The binder covers one face of a helix in the ribosome hibernation promoting factor from the PVC group of bacteria. Glutamates run through the middle of this surface, with a hydrophobic patch on one side and a histidine, a tyrosine and an arginine on the other.

Target sequence: MQVSITGRHLNVTDNVKAHVEEKLERCLGVFPRIETIRVILDQEARENVSEVIIQASNHIRVTAKERSENLYDAIDRSIEHAERQMRKERDKVQDHHK

Starting antibody Fv: VH: QVQLQESGPGLVKPSETLSLTCTVSGGFLFKNRILWGWIRQPPGKGLEWIGSISHSGRTFYNPSLKSRVTISVDTSKNQFSLKMNSMTAADTAVYYCAREFAFNLPSPGGPGDASLNYWGQGTLVTVSS VL: QSALTQPPSVSGAPGQRVAISCTGSSANIGAGNVVHWYQQLPRTAPKLLIYGNQFRWSGVPDRFSGSQSGTSASLVITGLQPEDEADYFCQSLDNSLNALVFGTGTKVTVL

Structure prediction before any mutation:
């Protein structure tokens, strides 16, 4: 499983990276079928954007994007949004196999 | 969902060796940040870190306990273990296992800035003759 | 012996603000090592509340906040609720001991 964190128009500090990784671990560590996670952070003027792109087995692809004047809020909401989408995809697969 | 469960004897005689095992279930993403720890809490008192073992098997011990503690991991069984020699009444405590997440990565000389993000329920170990 | 010192107790009425200090040294918090906070309800295991000085663990209400300055850290509870009555521990890395160290613990009482 591969994870990448990319900054556009901002420097991804060690503290930002550690927070992103701990939040990903908490929210997405329960999904064994994830193959890649890409987190793209952007900052322009007063707007911070966090986009989370997940690819998992069985052609599952999840994208969540959130905006905030606070970078950590955008990160948290985007990862939580991606988590909710992953739960929906998991529930579909499990119901289909039942 | 990460779950940890301690197992082992609740009663140990003075001078004997405590042996505890922690069974872990649930997944993780960031191997390089994950450690497995043992913590104890004497009744009515605070928390004391005993030691940790990284996913690669590197151990870190509280200097006050290092001479009598061994932590090991068995990745094939999803288990890690604590042995503590020469038990005394002062070692009576609730013993917890925990999964750690290193906020700053471990250095060659130390365990890093780990949080203990998942805990077992704890097991009381009484040292009595 | 603890490298991190906390007040033994603090109290407040429901809805009030309480703050818990965690005083360290240049060997731990003052070295730039982050502070984590744990809540321990009676007869239960501790659980992570705040990590990396200021980040709330999943499910933690936003009335809990953490901060760090110099050699000290603080946990603040606003809008105090009866269920917040618990023991609270700070924790950091101590570079001189090469060990994880916990604070002395603070009992929060809701009046």

Every structure and binding outcome described here is computed, not measured. Binder residues carry H: for the heavy chain or L: for the light chain, and target residues have no prefix. Numbering is sequential along each chain and follows no antibody scheme.

## Round 1

Is this binder improved by H:R58N/L:S58G?

Prediction: It appears so, and both changes are kept. In CDR-L2, L:Ser58 rests against Arg26 and hydrogen-bonds to it, whereas glycine bonds through its backbone. H:Phe103 gains contact with His19, and L:Trp57 leaves Glu22. Neither H:Arg58 nor the asparagine replacing it in CDR-H2 has a lasting target contact. Either change could be responsible.

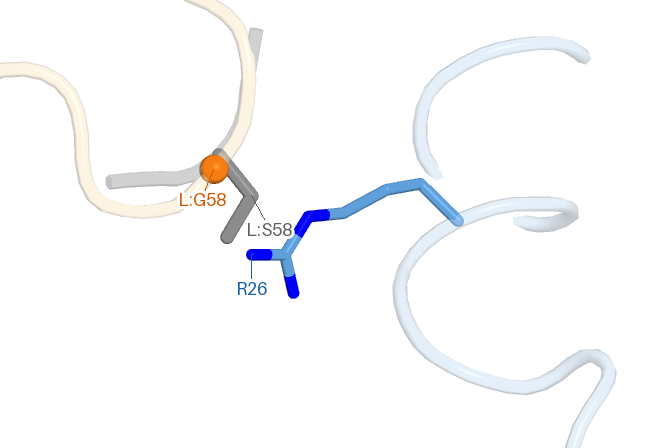
L:S58G beside Arg26, with the old side chain gray, the new one orange and the target blue. Only one of the repeated predictions is pictured each time, with dashes for its possible hydrogen bonds; only those that persist from model to model count as bonds in the text.

## Round 2

Is the H:G27R/H:L29R/H:F30H/L:F55Y variant a stronger binder than the running best?

Prediction: No, it is expected to be far weaker, and it has no reliable placement on the target. In the running best, CDR-H1 covers the hydrophobic patch: H:Leu29 meets Met1, Leu24 and Leu28, and H:Phe30 meets Val3 and Leu24. H:Gly27 grazes the edge, while L:Phe55 lies against His19 and Tyr72. Polar replacements probably suit the patch poorly, though no change is tested alone.

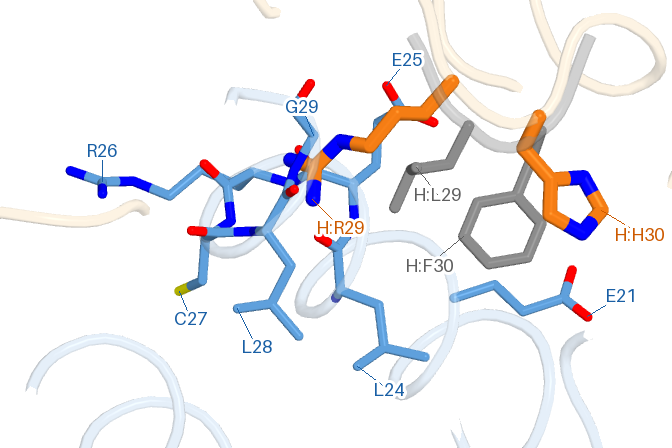
H:L29R/H:F30H laid onto the earlier pose, near Glu21, Leu24, Glu25 and Leu28.

## Round 3

What's the likely effect of H:R33Y?

Prediction: Likely a large loss in binding. H:Arg33 in CDR-H1 lies against Ala18 and forms a salt bridge with Glu21. Tyrosine cannot supply the positive charge, which plausibly explains why the variant finds no convincing bound position.

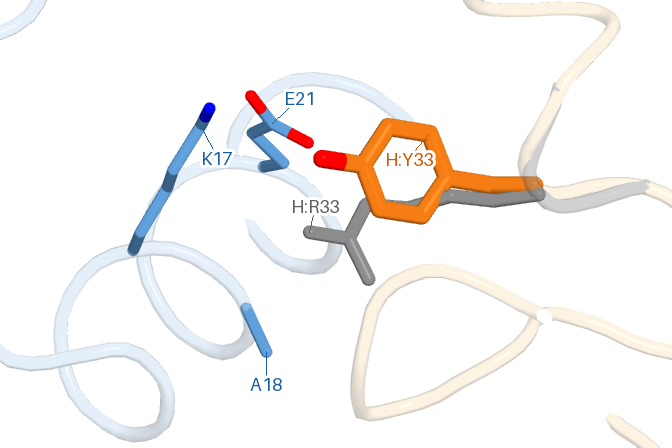
H:R33Y laid onto the earlier pose, with Lys17, Ala18 and Glu21.

## Round 4

What happens to binding in the L:L100E variant?

Prediction: It likely goes up, and the change carries forward. Neither leucine nor glutamate at this CDR-L3 position steadily touches the target, and H:Phe103 loses its contact with His19. The contacts do not explain the gain.

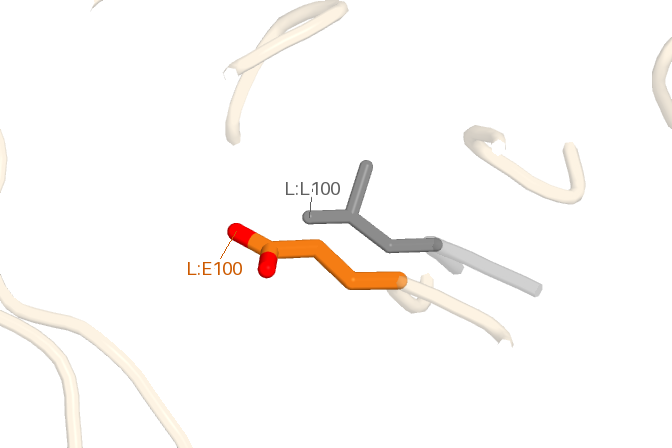
L:L100E, with no target residue close enough to draw.

## Round 5

How does H:F101M/L:Y51N compare with the running best in affinity?

Prediction: It falls far short, with no dependable model of the complex. H:Phe101 in CDR-H3 spans Glu21, Glu22 and Glu25, while the framework residue L:Tyr51 hydrogen-bonds to His19 and leans on it and Glu22. Flexible methionine and short asparagine may be poor substitutes for broad rings lying along the helix.

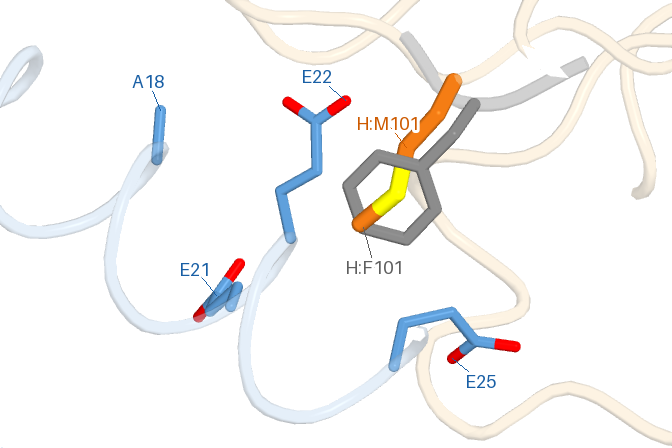
H:F101M with Ala18, Glu21, Glu22 and Glu25.

## Round 6

Is this binder improved by H:F28R/H:F30I?

Prediction: It appears not; binding worsens sharply, and the placement becomes uncertain. H:Phe28 only brushes Glu25 and Gly29, but H:Phe30 nestles among Val3, Glu21, Leu24 and Glu25. Isoleucine is still hydrophobic, so the ring's shape may matter, although the new arginine could also be the cause.

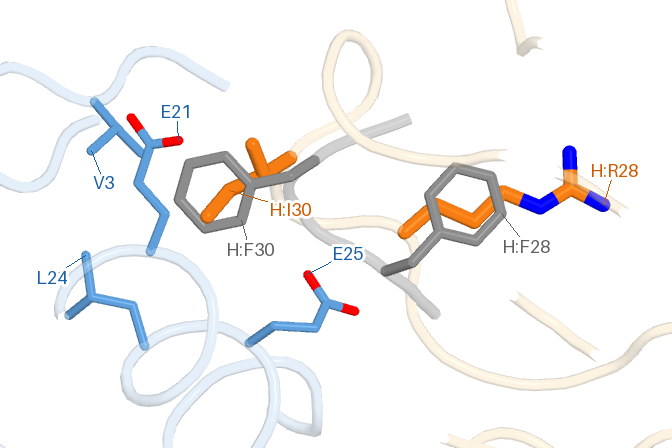
H:F28R/H:F30I with Val3, Glu21, Leu24 and Glu25.

## Round 7

Is the H:F60Y/H:G110R variant a stronger binder than the running best?

Prediction: Yes, it is modelled as stronger, and both changes stay. These positions, in CDR-H2 and CDR-H3 respectively, make no persistent target contact before or after. An added positive charge might complement the acidic helix from a distance, but no contact accounts for the result.

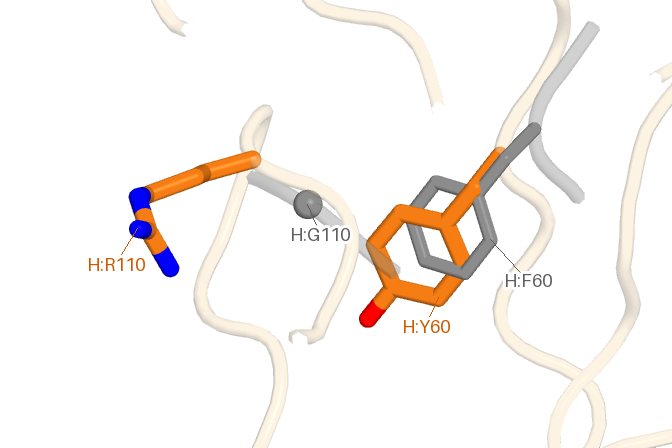
H:F60Y/H:G110R, with no target residue near enough to show.

## Round 8

What's the likely effect of H:G27L/H:F28N?

Prediction: Likely a large loss in binding. Both original residues skim Glu25 and Gly29. The new leucine settles against Gly29 and the asparagine only grazes Glu25, while neighboring H:Leu29 loses Leu28. The changes may shift CDR-H1, buying a contact at the rim at the expense of the hydrophobic patch.

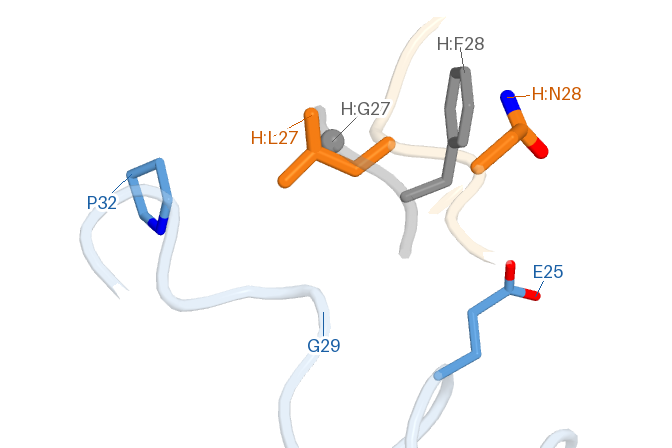
H:G27L/H:F28N with Glu25, Gly29 and Pro32.

## Round 9

What happens to binding in the H:F28W/H:Y118V variant?

Prediction: It likely goes down steeply, and no clear bound arrangement emerges. H:Phe28 has only glancing contact with Glu25 and Gly29, as does H:Tyr118 in CDR-H3 with Arg26. Such light contacts do not explain the loss; either ring might instead support its loop's shape.

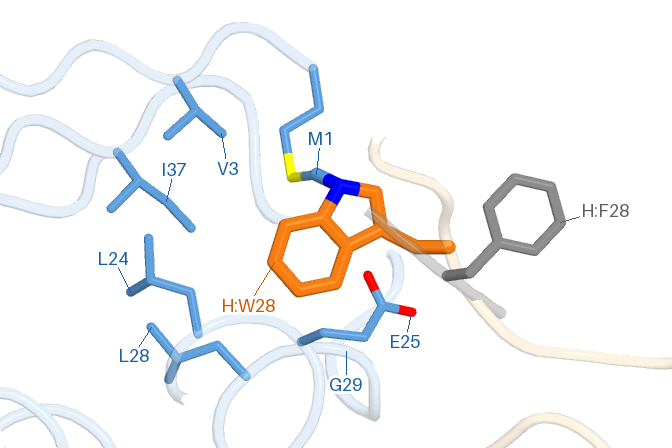
H:F28W with target residues including Met1, Val3, Leu24, Leu28 and Ile37.

## Round 10

How does H:W36F/H:N104T/H:S107T/H:D113S compare with the running best in affinity?

Prediction: It outperforms the running best and replaces it. The first change lies in CDR-H1 and the others in CDR-H3, all without sustained target contact in either form. L:Gly58 loses its backbone hydrogen bond to Arg26. Removing H:Asp113 could ease repulsion from the target's glutamates, but the contacts leave the gain unexplained.

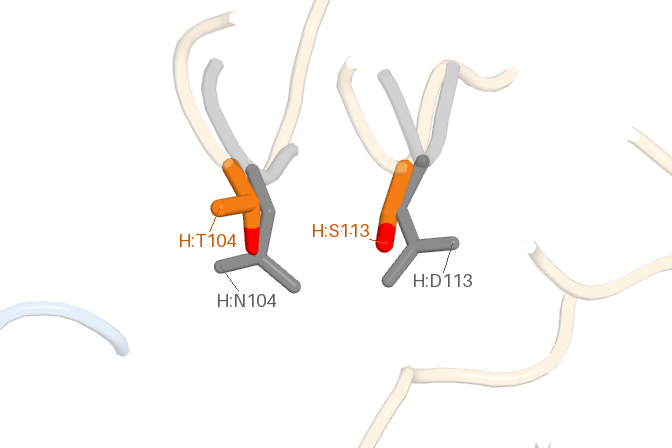
H:N104T/H:D113S, with no target residue within drawing range.

## Round 11

Is this binder improved by H:F28Y/L:Y51R?

Prediction: It appears not; binding worsens greatly. L:Arg51 forms a salt bridge with Glu22, but gives up tyrosine's hydrogen bond to His19 and sits near the like charge of Arg26. Glu22 switches its hydrogen bond from H:Ser115 to H:Asn117, and H:Phe103 trades Asn15 for Glu22. H:Tyr28 just reaches Glu25, while H:Leu29 loses Leu28. The new salt bridge seems too little to offset these disturbances.

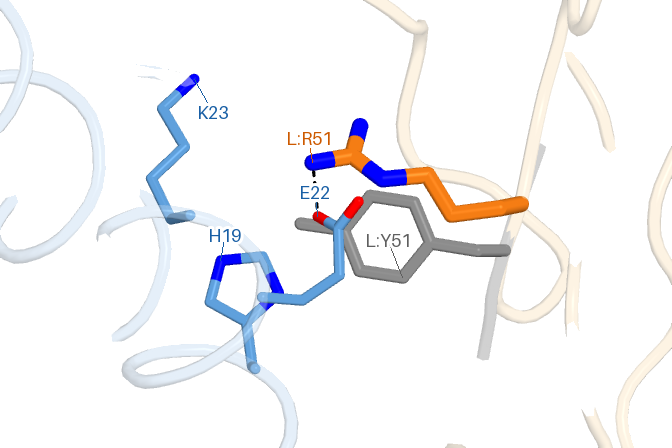
L:Y51R with His19, Glu22 and Lys23.

## Round 12

Is the H:F101H/L:F55Q variant a stronger binder than the running best?

Prediction: No, it is computed to be much weaker and cannot be placed reliably. The changes remove the phenyl ring of H:Phe101 from the glutamates and that of L:Phe55 from His19 and Tyr72. Both replacements are more polar, suggesting that nonpolar coverage matters at one or both sites. Even glutamate offers a carbon stem for a ring to rest on.

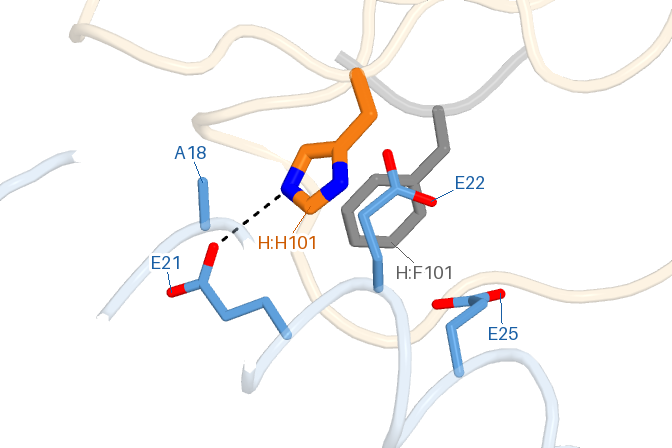
H:F101H with Ala18, Glu21, Glu22 and Glu25.

## Round 13

What's the likely effect of H:F103G/H:Y118F?

Prediction: Likely a large loss in binding. H:Phe103 covers Asn15 and Ala18, whereas glycine scarcely reaches Ala18. H:Phe118 lacks tyrosine's faint contact with Arg26, although L:Gly58 regains its backbone bond there. Glycine probably leaves a gap and loosens CDR-H3, but the missing tyrosine hydroxyl may also contribute.

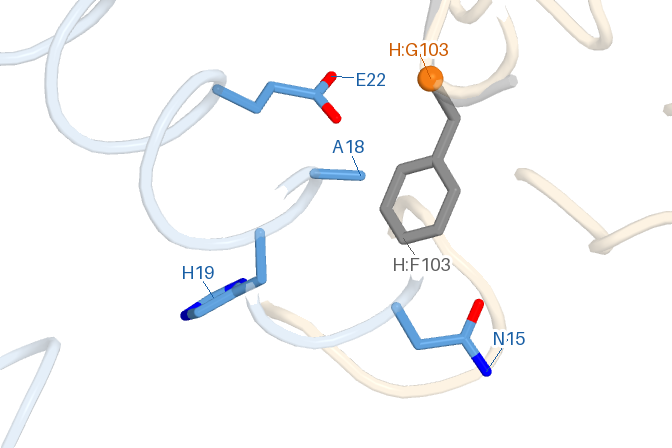
H:F103G with Asn15, Ala18, His19 and Glu22.

## Round 14

What happens to binding in the L:G58W variant?

Prediction: It likely goes down. Glycine only skirts Arg26, whereas tryptophan presses against it, and H:Asn117 gains a hydrogen bond to Glu22. The added contacts do not explain the decline. Since the design with serine here also trails one with glycine, this position may favor minimal bulk or a flexible backbone.

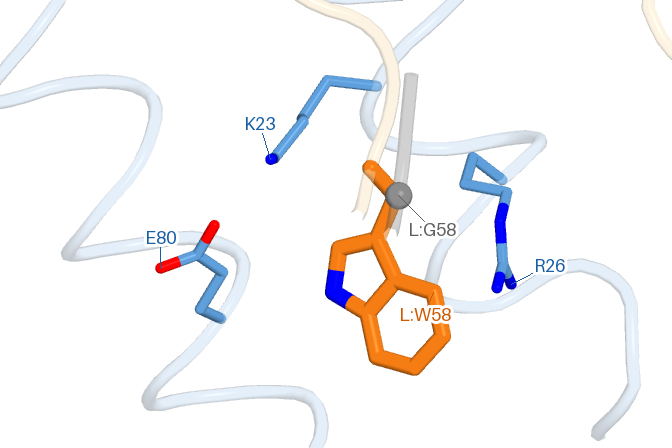
L:G58W with Lys23, Arg26 and Glu80.

## Round 15

How does H:L29R/H:R33F/H:Y118N/L:W57P compare with the running best in affinity?

Prediction: It falls far short, and its position on the target is unresolved. The changes put a charge where H:Leu29 meets the hydrophobic patch, remove the H:Arg33 salt bridge to Glu21, and take the rings of L:Trp57 and the more peripheral H:Tyr118 away from Arg26. Round 3 suggests that losing H:Arg33 could be enough by itself.

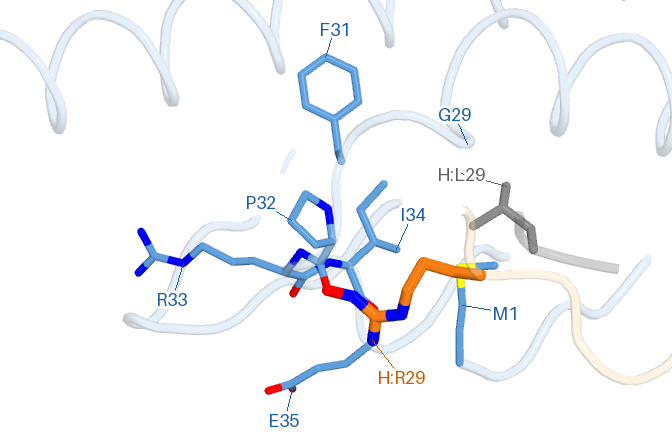
H:L29R with target residues including Met1, Gly29, Phe31 and Pro32.

## Round 16

Is this binder improved by H:F30R/H:F103R?

Prediction: It appears not; binding worsens by a wide margin. New salt bridges join H:Arg30 to Glu21, H:Arg103 to Glu22 and H:Arg33 to Asp14, and L:Gly58 bonds to Arg26 again. However, the replaced rings no longer cover Val3, Leu24, Glu25, Asn15 and Ala18, and the backbone bond from H:Phe30 to Glu25 goes. H:Leu29 also loses Leu28, H:Phe101 loses Glu25, and L:Tyr51 loses its hydrogen bond to His19. Exposed charge pairs, which compete with water, apparently cannot replace this close fit.

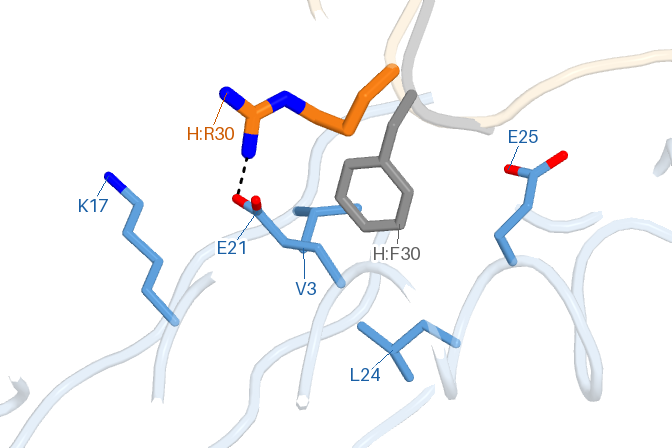
H:F30R with Val3, Lys17, Glu21, Leu24 and Glu25.

## Round 17

Is the H:G27A/H:F30Y/H:I34H/L:F55W variant a stronger binder than the running best?

Prediction: No, it is expected to be far weaker, with no trustworthy bound structure. H:Gly27 and H:Ile34 lie at the fringe of Glu25, H:Phe30 reaches Val3 and Leu24, and L:Phe55 meets His19 and Tyr72. An extra hydroxyl or a larger ring may not fit the phenylalanine sites, or the fringe changes may distort CDR-H1.

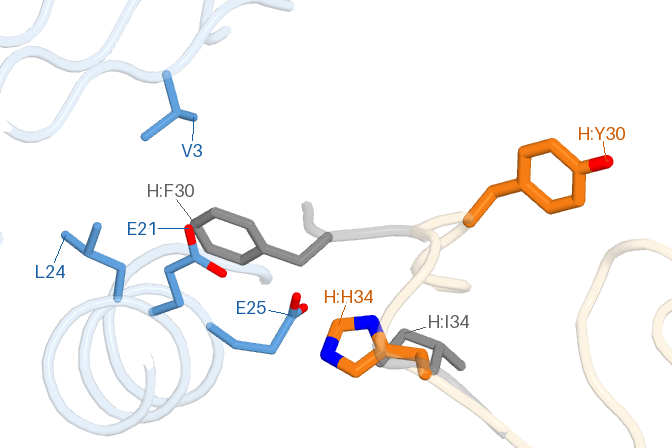
H:F30Y/H:I34H laid onto the earlier pose, with Val3, Glu21, Leu24 and Glu25.

## The overall best

The round 10 design, which also carries the changes from rounds 1, 4 and 7, is the overall best. It is predicted to bind far better than the starting design, and its interface is modelled with confidence.

Final sequence: VH: QVQLQESGPGLVKPSETLSLTCTVSGGFLFKNRILFGWIRQPPGKGLEWIGSISHSGNTYYNPSLKSRVTISVDTSKNQFSLKMNSMTAADTAVYYCAREFAFTLPTPGRPGSASLNYWGQGTLVTVSS VL: QSALTQPPSVSGAPGQRVAISCTGSSANIGAGNVVHWYQQLPRTAPKLLIYGNQFRWGGVPDRFSGSQSGTSASLVITGLQPEDEADYFCQSLDNSLNAEVFGTGTKVTVL

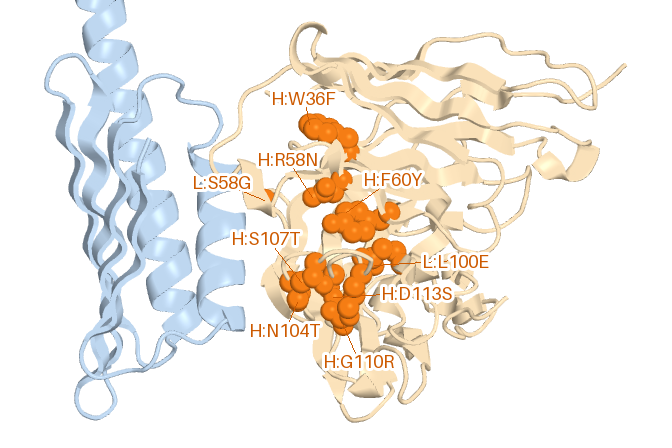
The final complex, with the target pale blue, the binder pale orange and side chains that differ from the start as orange spheres.

## What does this target want from a binder?

The predictions favor hydrophobic side chains at H:Leu29 and H:Phe30, covering Met1, Val3, Leu24 and Leu28 while making backbone hydrogen bonds to Glu25. They favor positive charges at H:Arg33 and H:Arg99, paired with Glu21 and Glu25 respectively, and a small hydrogen-bond donor at H:Ser115 for Glu22. Of these, only H:Arg33 is tested alone, and H:Arg99 and H:Ser115 are never varied.

Aromatic rings complete the favored interface: H:Phe101 across the glutamates, H:Phe103 over Asn15 and Ala18, L:Tyr51 bonded to His19, L:Phe55 against His19 and Tyr72, and L:Trp57 beside Arg26.

The predicted gains all leave these residues in place and alter positions at or beyond the edge of the interface. The predictions argue against trading contact rings for polar or charged groups, even to gain salt bridges, and against adding bulk at L:Gly58. They also counsel caution at H:Gly27, H:Phe28 and H:Tyr118: these touch the target only lightly, yet every combination that alters one is predicted to bind far worse.